The target was the B5 domain of the phenylalanine--tRNA ligase beta subunit from Blochmanniella floridana. Its site was a patch of strands and adjoining loops, where exposed isoleucines lay among charged and polar side chains.

Target sequence: PKIKIIKLHRSKLNMILGFYIPDQKIINILTNLGFQVETQGHNWIVSTPSWRFDINIEENVISEIIRIYGYNHIPK

Starting antibody Fv: VH: QITLKESGPTLVKPTQTLTLTCTFSGFSLTTPEYGVSWIRQPPGKALEWLASIDWDDKKSYNPSLKSRLTVTKDTSKNQVVLTMTNMDPVDTATYYCARSDDEIIEYWGQGTLVTVSS VL: DIQMTQSPSSLSTSVGDRVTITCRASQDVIILVAWYQQKPGKAPKLLIYDADKLQSGVASRFSGSGSGTDFTFTISSLQPEDVATYFCQQYKDNLYTFGQGTKLEIK

Backbone model:
């Protein structure tokens, strides 16, 4: 099982979301999901957990952020 | 249709200060993640990065040359200016400015040869 | 200071051959490596970024791979127009260093 290294772009994240999430919240979401996260300029380099075979491209990472952030901001 | 053009003196004397201007069109440094970098190449030698300035005015300098370099921008004029002090004949090179997007250098100017000679 | 060391320094091969150029970083640069083609008298042209991503408008015979410290650039089938010098470049932490270049010729 290979760890995937994926560059997460702030601009693409903002474009898909339509709004801004603070850096520390993005980092916390990803680290709580088991990713290793390293900041590079305004972007992040994330290393996938070895058991996440479903995370292969940037859009998969963005989907995880959306899922967790949306869940945390829904009063249910 | 993105273009960048380097302008400034082509001949300087040792110890003088070099000032180069990068004038660009087809993009603006108000766009997030865009930056302009200065890179030089001595004749027949490798490329050497000098300095960069980003849309948010973050500046970066080659550590080996940092004491000699200053980069500034004028966003309203679509210009970036590089100043390099205490020129020496070893600084003879073609100087390029280039646009970066998310730190990746994509579009280069044609370059200007600067010769440092007494 | 992250040094980028290319191998070989020059290479002469035939049209249609597979070309491989390697670049070694002195420190871990993750995937933050680009490859450039430079023809005499011209500015460099970006071919590959983030180690393995093909720049828009670049022929698919060009590819890259690697992570960490060891990176490979490949031309799958050499064409006459590919005669040039090729450079790797790292951009970790917004500091840039270039390899010394590999001059590619056709025999």
């Amino acid at each position: 099982p290979k760890i995937k290294i994926i560059k997460l772009h702030r601009s693409k994240l903002n474009m898909i979301l339509g709004f801004y999430i603070p850096d520390q919240k993005i980092i916390n979401i990803l680290t709580n999901l088991g990713f290793q996260v390293e900041t590079q300029g305004h972007n992040w380099i994330v290393s996938t957990p070895s058991w996440r075979f479903d995370i292969n491209i940037e859009e998969n990472v963005i989907s995880e952020i959306i899922r967790i952030y949306g869940y945390n901001h829904i009063p249910k | 249709q993105i273009t960048l053009k380097e302008s400034g003196p082509t001949l300087v004397k040792p110890t003088q200060t070099l000032t180069l201007t990068c004038t660009f069109s087809g993009f603006s440094l108000t766009t997030p993640e865009y930056g302009v970098s200065w890179i030089r190449q001595p004749p027949g030698k490798a490329l050497e990065w000098l300095a960069s300035i980003d849309w948010d005015d973050k500046k970066s300098y080659n550590p080996s040359l940092k004491s000699r370099l200053t980069v500034t921008k004028d966003t309203s004029k679509n210009q970036v200016v590089l100043t390099m002090t205490n020129m020496d004949p070893v600084d003879t090179a073609t100087y390029y400015c280039a646009r970066s997007d998310d730190e990746i250098i994509e579009y280069w100017g044609q370059g200007t040869l600067v010769t440092v000679s007494s | 200071d992250i040094q980028m060391t290319q191998s070989p320094s020059s290479l002469s091969t035939s049209v249609g051959d597979r070309v491989t150029i390697t670049c070694r970083a002195s420190q871990d640069v993750i995937i933050l490596v680009a490859w450039y083609q430079q023809k005499p008298g011209k500015a460099p042209k970006l071919l590959i970024y983030d180690a393995d991503k093909l720049q828009s408008g670049v022929a698919s015979r060009f590819s890259g791979s690697g992570s960490g410290t060891d990176f490979t650039f490949t031309i799958s089938s050499l064409q006459p127009e590919d005669v040039a010098t090729y450079f790797c470049q790292q951009y970790k932490d917004n500091l840039y260093t270039f390899g010394q270049g590999t001059k590619l010729e056709i025999k």

The target's strands contributed Ile5, Lys7, Glu38, Gln40, Asn43, Ile45 and Ser47, and its loops contributed His9, Gly41 and His42. Residues were numbered sequentially along each chain, without an antibody numbering scheme. Every structure and binding outcome here came from prediction, and none was measured.

## Candidate 1

Heavy-chain E103L with light-chain L32H was predicted to impair binding severely. In the starting design, heavy-chain Glu103 in CDR-H3 grazed target Gln40 and Gly41, while light-chain Leu32 in CDR-L1 rested against target Gln40. The changed antibody could not be placed reliably, and the two effects could not be separated. The starting design remained the parent sequence.

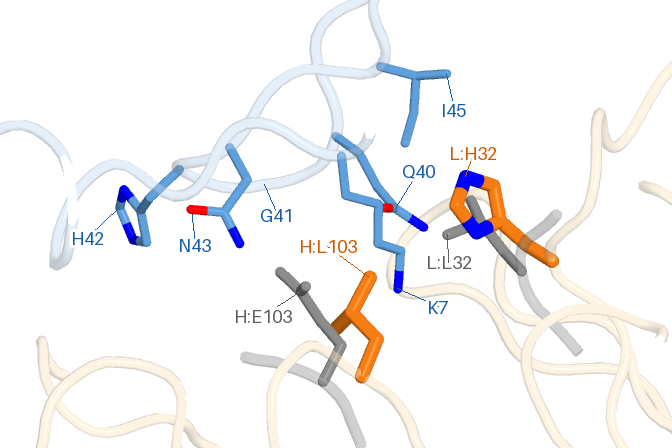
Light-chain L32H and heavy-chain E103L near target Gln40, Gly41 and Ile45, with old side chains in gray, new ones in orange and target residues in blue. Dashes in these pictures mark polar contacts in a single prediction; only those that persist from model to model count as bonds in the text.

## Candidate 2

Light-chain D93L left predicted binding about the same and was not kept. Both Asp and Leu at this CDR-L3 position hydrogen-bonded to target Gln40 through the backbone, which probably explained why such different side chains were tolerated. Light-chain Ile30 lost its contact with target Ile5 at no evident cost.

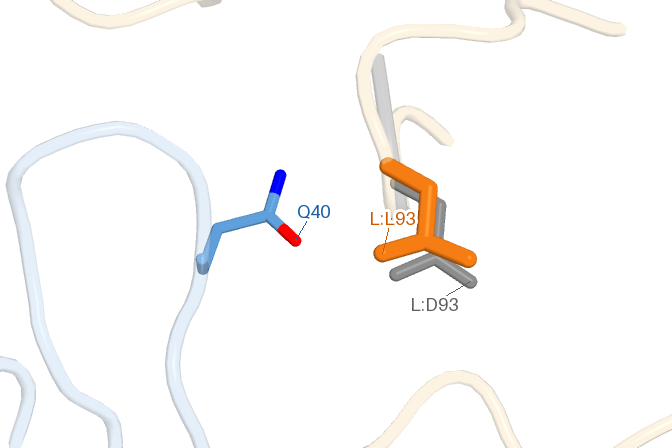
Light-chain D93L beside target Gln40.

## Candidate 3

Light-chain L32Q was disfavored by the calculation and was dropped. Leucine had packed against target Gln40, whereas glutamine yielded no dependable model of the complex. A polar amide may have been a poor substitute for a nonpolar packing surface.

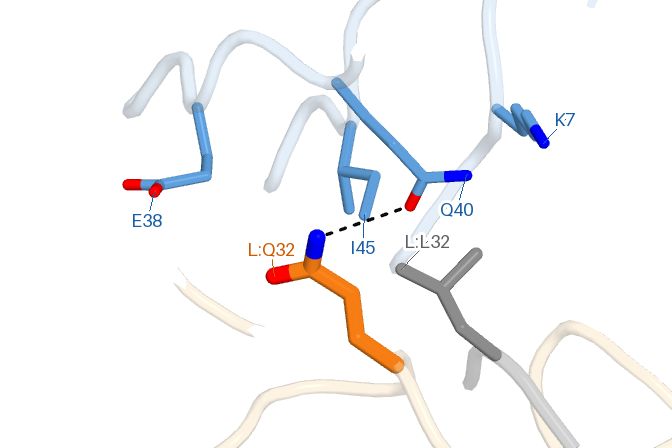
Light-chain L32Q with target Lys7, Glu38, Gln40 and Ile45.

## Candidate 4

Light-chain I30K was predicted to improve binding. Isoleucine at this CDR-L1 position had lain against target Ile5 and Ile45. Lysine gave up Ile5, kept Ile45 and formed a salt bridge with target Glu38, while light-chain Leu32 also gained contact with Ile45. Lysine plausibly suited this mixed surface because its hydrocarbon stem could pack while its charged tip reached the acid. This candidate became the parent sequence.

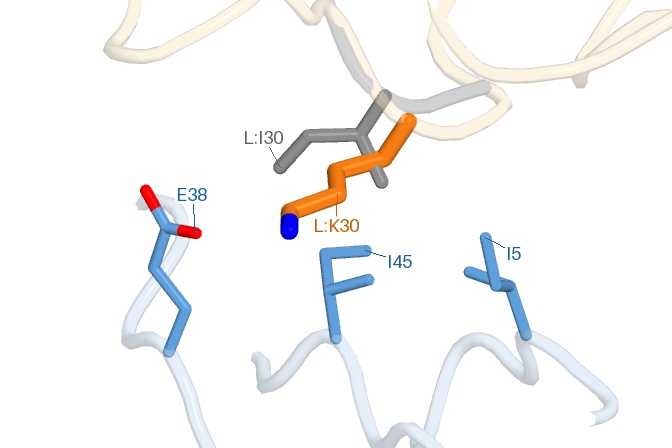
Light-chain I30K with target Ile5, Glu38 and Ile45.

## Candidate 5

Light-chain K30N/K92S was a poorer predicted binder, so the parent sequence stood. Both lysines had formed salt bridges with target Glu38. Asn30 offered a hydrogen bond instead and still touched target Ile45, while Ser92 in CDR-L3 made no lasting contact. Contacts with target Gln40 were also lost, and gains elsewhere, including a salt bridge from heavy-chain Asp102 to target Lys7, did not compensate. Removing positive charge around Glu38 was a likely cause.

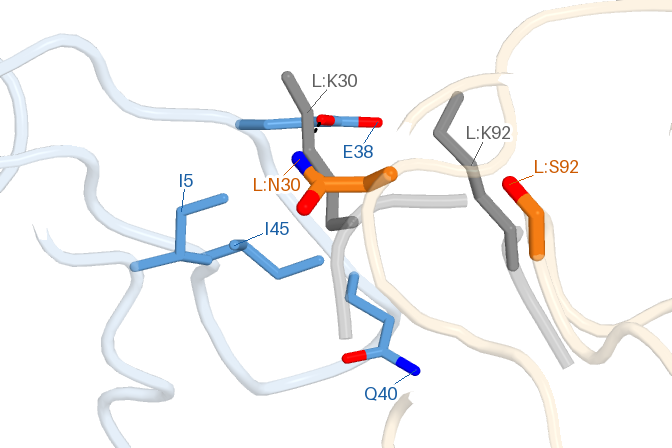
Light-chain K30N/K92S near target Glu38, Gln40 and Ile45.

## Candidate 6

Light-chain L32D/D93T was computed to be strongly unfavorable and was discarded. In the parent sequence, Leu32 packed against target Gln40 and Ile45, and the Asp93 backbone bonded to Gln40. No trustworthy pose emerged afterward. Burying a carboxylate beside Ile45 could have been costly, although neither change was tested alone.

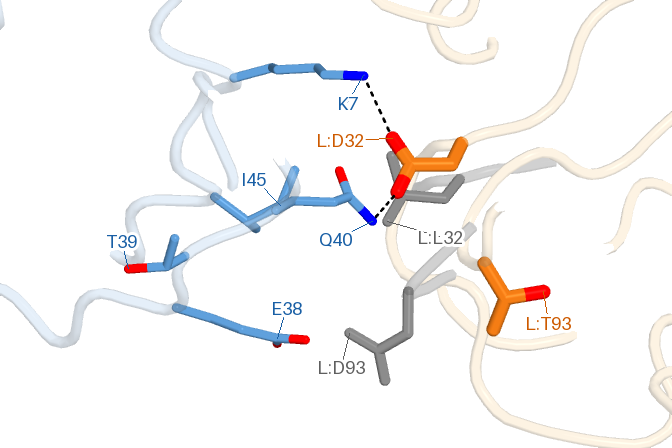
Light-chain L32D/D93T near target Thr39, Gln40 and Ile45.

## Candidate 7

Heavy-chain E103N was computed to be neutral and was not carried forward. In this parent sequence, Glu103 packed against target Gln40 and hydrogen-bonded to it and to the target Gly41 backbone. The shorter asparagine only brushed Gln40. A new salt bridge between heavy-chain Asp102 and target Lys7 may have offset the loss, or the original bonds may have contributed little.

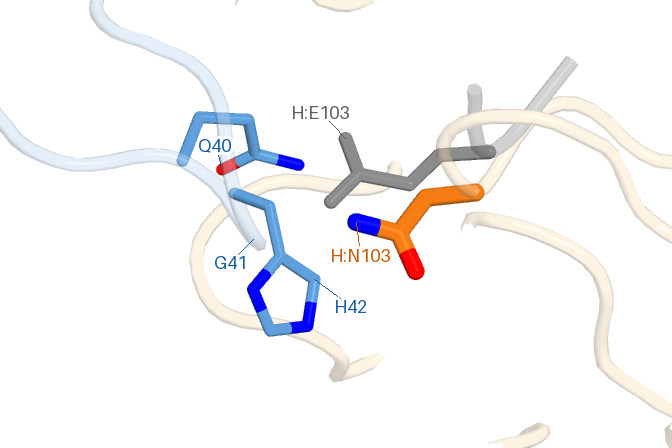
Heavy-chain E103N beside target Gln40, Gly41 and His42.

## Candidate 8

With light-chain K92Q, the antibody was less likely to bind, by the model. Lysine's salt bridge to target Glu38 gave way to glancing contacts with Glu38 and Gln40. Since glutamine is also long and polar but uncharged, this single change suggested that the charge mattered. Lys92 was retained.

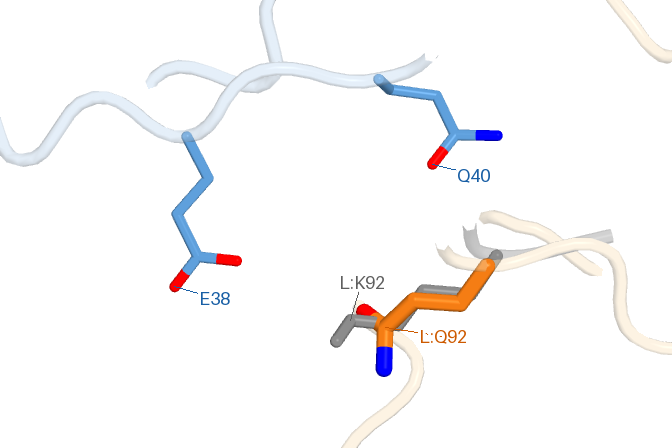
Light-chain K92Q beside target Glu38 and Gln40.

## Candidate 9

The calculation disfavored heavy-chain D54Y with light-chain K30N, and neither was kept. Heavy-chain position 54, in CDR-H2, had no persistent target contact as either residue. Light-chain Asn30 preserved the packing against target Ile45 but again replaced the Glu38 salt bridge with a hydrogen bond. Heavy-chain Asp102 gained a salt bridge to target Lys7, and heavy-chain Glu103 stopped packing against target Gln40. The lost lysine was the more plausible cause, though it was not isolated.

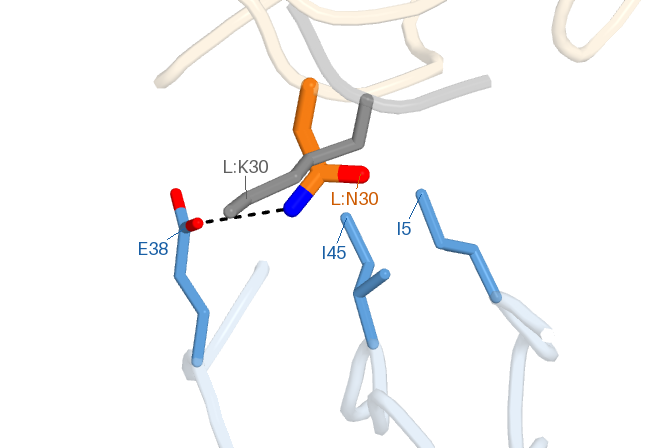
Light-chain K30N with target Ile5, Glu38 and Ile45.

## Candidate 10

Heavy-chain E33T gave a better predicted binder and became the parent sequence. Glutamate at this CDR-H1 position had leaned on target His42, whereas threonine made no stable contact. Heavy-chain Glu103 also lost its hydrogen bond and packing with target Gln40, so the contacts did not explain the gain. One possibility was relief from holding an unpaired acid at the interface.

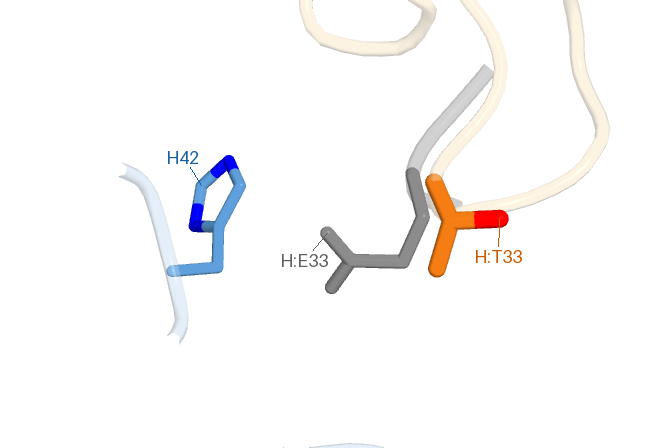
Heavy-chain E33T near target His42.

## Candidate 11

Heavy-chain D56S made little difference to predicted binding and was set aside. Aspartate at this CDR-H2 position had hydrogen-bonded to target His42, which serine scarcely reached. Nearby heavy-chain Asp54 picked up a hydrogen bond to His42, suggesting that one acid could stand in for the other.

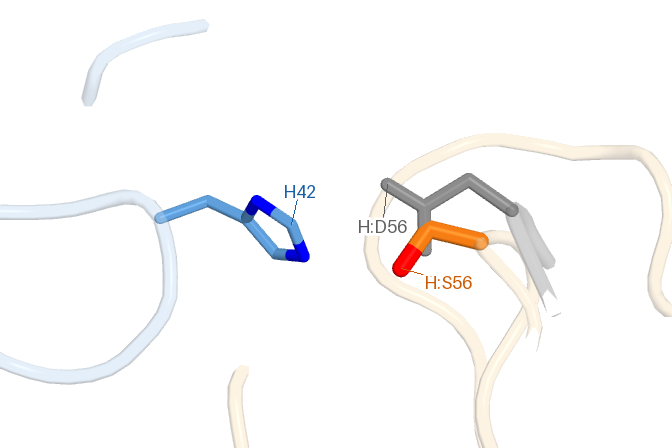
Heavy-chain D56S near target His42.

## Candidate 12

Heavy-chain T33G with light-chain D93G was favored by the calculation, and both entered the parent sequence. Heavy-chain Gly33 lightly touched target His42, where threonine had made no regular contact, and light-chain Gly93 kept the backbone bond to target Gln40. In CDR-H3, Asp102 gained a hydrogen bond to target His42 and Glu103 regained one to Gln40. Small, flexible glycines may have let neighboring loops settle, but neither change could be credited alone.

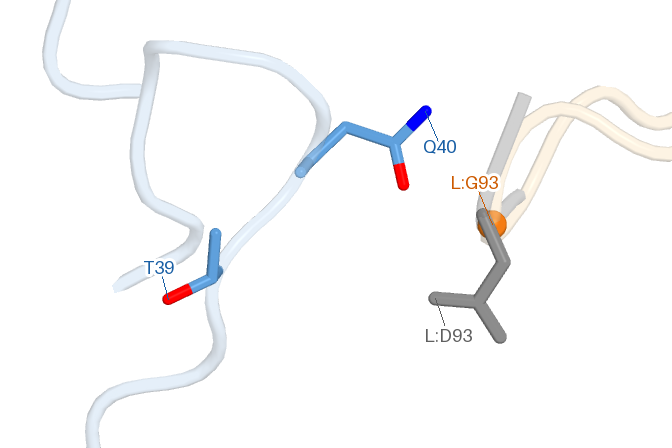
Light-chain D93G beside target Thr39 and Gln40.

## Candidate 13

Heavy-chain G33D with light-chain Y91S was predicted to impair binding and was not adopted. Heavy-chain Asp33 hydrogen-bonded to target Ser11 in place of glycine's faint contact with His42. Light-chain Ser91, in CDR-L3, kept tyrosine's backbone bond to target Gln40. The CDR-H3 bonds gained in candidate 12 disappeared, although heavy-chain Asp54 bonded to His42. Either restoring an acid or removing the aromatic ring could have shifted the loops.

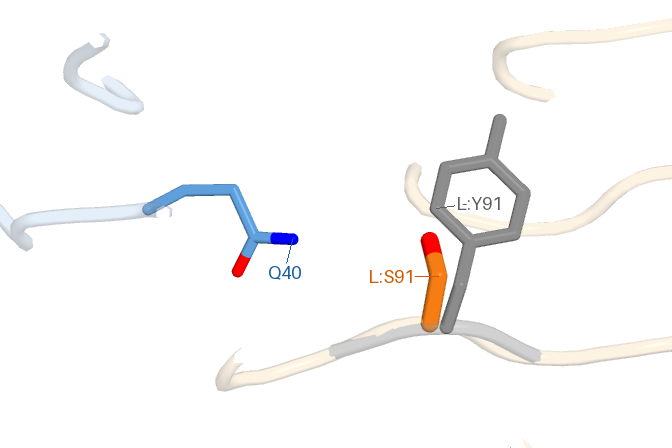
Light-chain Y91S beside target Gln40.

## Candidate 14

Light-chain L32H, now on its own, produced a far poorer predicted binder. Leucine had fitted against target Gln40 and Ile45, and with histidine the model found no convincing arrangement. As with glutamine, a more polar side chain of different shape seemed ill suited to this spot. The parent sequence kept Leu32.

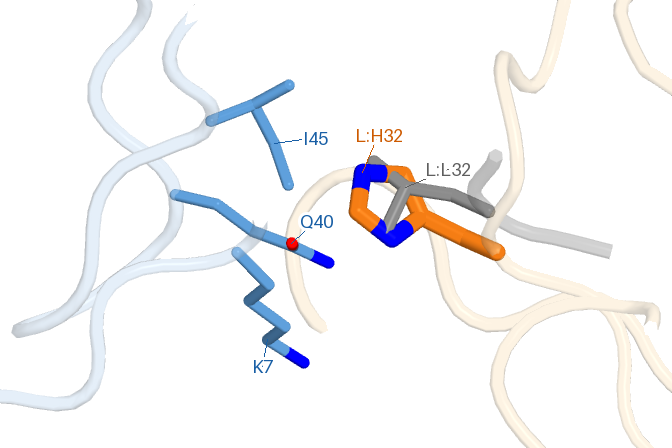
Light-chain L32H with target Lys7, Gln40 and Ile45.

## Candidate 15

Light-chain D50Y made the antibody much less likely to bind, by the model, and was rejected. Aspartate at this CDR-L2 position had packed against target Lys7 and formed a salt bridge with it. The tyrosine complex was too uncertain to interpret. Lost charge pairing, crowding by the ring, or both could have been responsible.

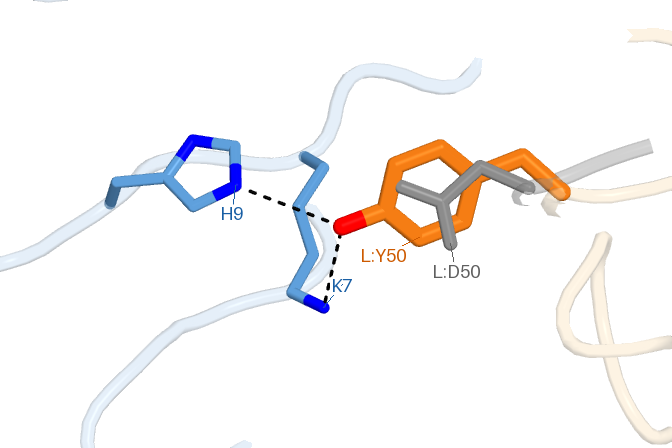
Light-chain D50Y near target Lys7 and His9.

## Candidate 16

Heavy-chain P32Q was neither favored nor disfavored by the calculation, leaving the parent sequence unchanged. Proline at this CDR-H1 position had only skimmed target His42, while glutamine packed against it and formed a hydrogen bond. The added contact brought no evident benefit, perhaps because such a bond merely replaces one with water.

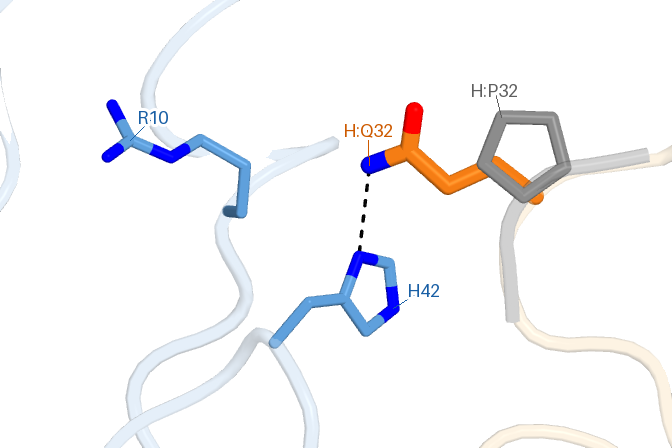
Heavy-chain P32Q near target Arg10 and His42.

## Candidate 17

Light-chain I31V/L32N was computed to be highly unfavorable and was dropped. These CDR-L1 residues had covered adjacent parts of the target, Ile31 meeting Ile5 and Leu32 meeting Gln40 and Ile45. The changed pair gave no reliable binding geometry. The result matched the other polar replacements of Leu32, although the smaller valine might also have contributed.

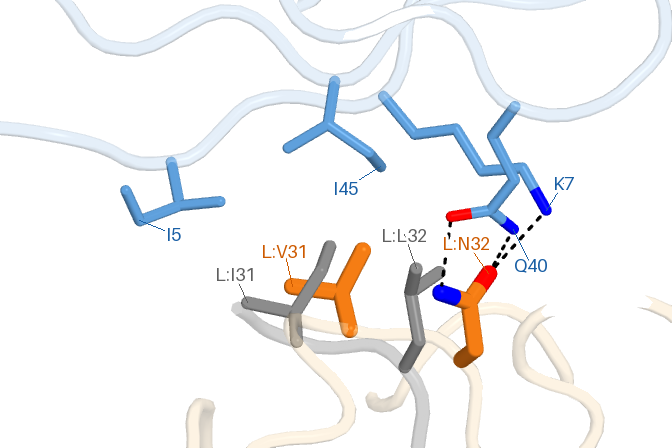
Light-chain I31V/L32N with target Ile5, Lys7, Gln40 and Ile45.

## Candidate 18

Light-chain K30I/I31Y was predicted to impair binding greatly and was not kept. In this parent sequence, Lys30 packed against target Glu38 and Ile45 without its earlier salt bridge. Ile30 touched both and added target Ile5, while Tyr31 met Ile5 as isoleucine had. Elsewhere, light-chain Asp50 lost its salt bridge to target Lys7, and CDR-H3 lost hydrogen bonds to target His42 and Gln40. The added bulk or missing charge may have disturbed the wider interface despite the preserved local packing.

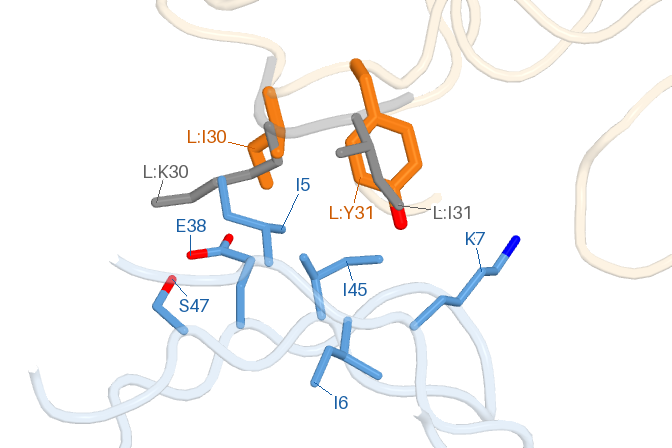
Light-chain K30I/I31Y with target Ile5, Lys7, Glu38 and Ile45.

## Final design

Candidate 12 was the best overall, a far better predicted binder than the starting design, with a confidently modelled interface. It carried light-chain I30K/D93G and heavy-chain E33G, the last reached by way of threonine.

Final sequence: VH: QITLKESGPTLVKPTQTLTLTCTFSGFSLTTPGYGVSWIRQPPGKALEWLASIDWDDKKSYNPSLKSRLTVTKDTSKNQVVLTMTNMDPVDTATYYCARSDDEIIEYWGQGTLVTVSS VL: DIQMTQSPSSLSTSVGDRVTITCRASQDVKILVAWYQQKPGKAPKLLIYDADKLQSGVASRFSGSGSGTDFTFTISSLQPEDVATYFCQQYKGNLYTFGQGTKLEIK

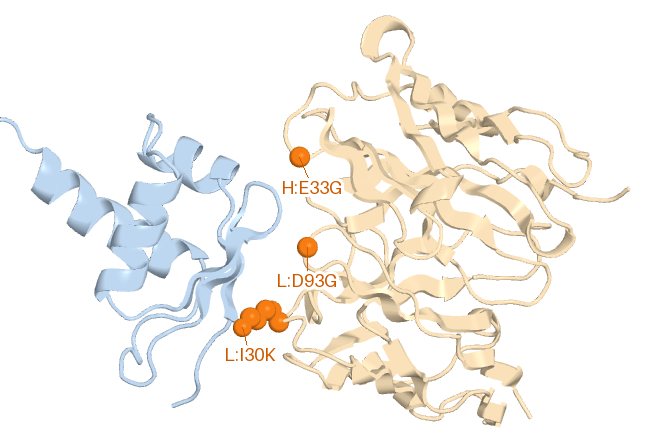
The whole final complex, with the target in pale blue, the binder in pale orange and the side chains that differ from the start as orange spheres.

## What the predictions favored

The predictions favored an interface carried mainly by the light chain. Nonpolar light-chain Ile31 and Leu32 covered target Ile5, Gln40 and Ile45. Every candidate with a polar or charged residue in place of Leu32 fared worse, though no other nonpolar residue was tried there.

Around this packing, the model preferred complementary charges: light-chain Asp50 against target Lys7, light-chain Lys92 against target Glu38, and light-chain Lys30 spanning Glu38 and Ile45. Light-chain positions 91 and 93 held target Gln40 through their backbones. Position 93 accepted Asp, Leu or Gly, whereas Tyr91 was never shown to be replaceable.

On the heavy chain, Asp102 hydrogen-bonded to target His42 and Asn43, and Glu103 to target Gln40, although asparagine at 103 had been tolerated earlier. A small, uncharged residue appeared to suit heavy-chain position 33, and extra contact with His42 was not enough by itself to improve predicted binding.

The predictions argued against polar replacements for light-chain Leu32, removing the lysines near target Glu38, and trading light-chain Asp50 for a bulky neutral ring. More tentatively, they also disfavored an aromatic residue at light-chain position 31 and an acid at heavy-chain position 33.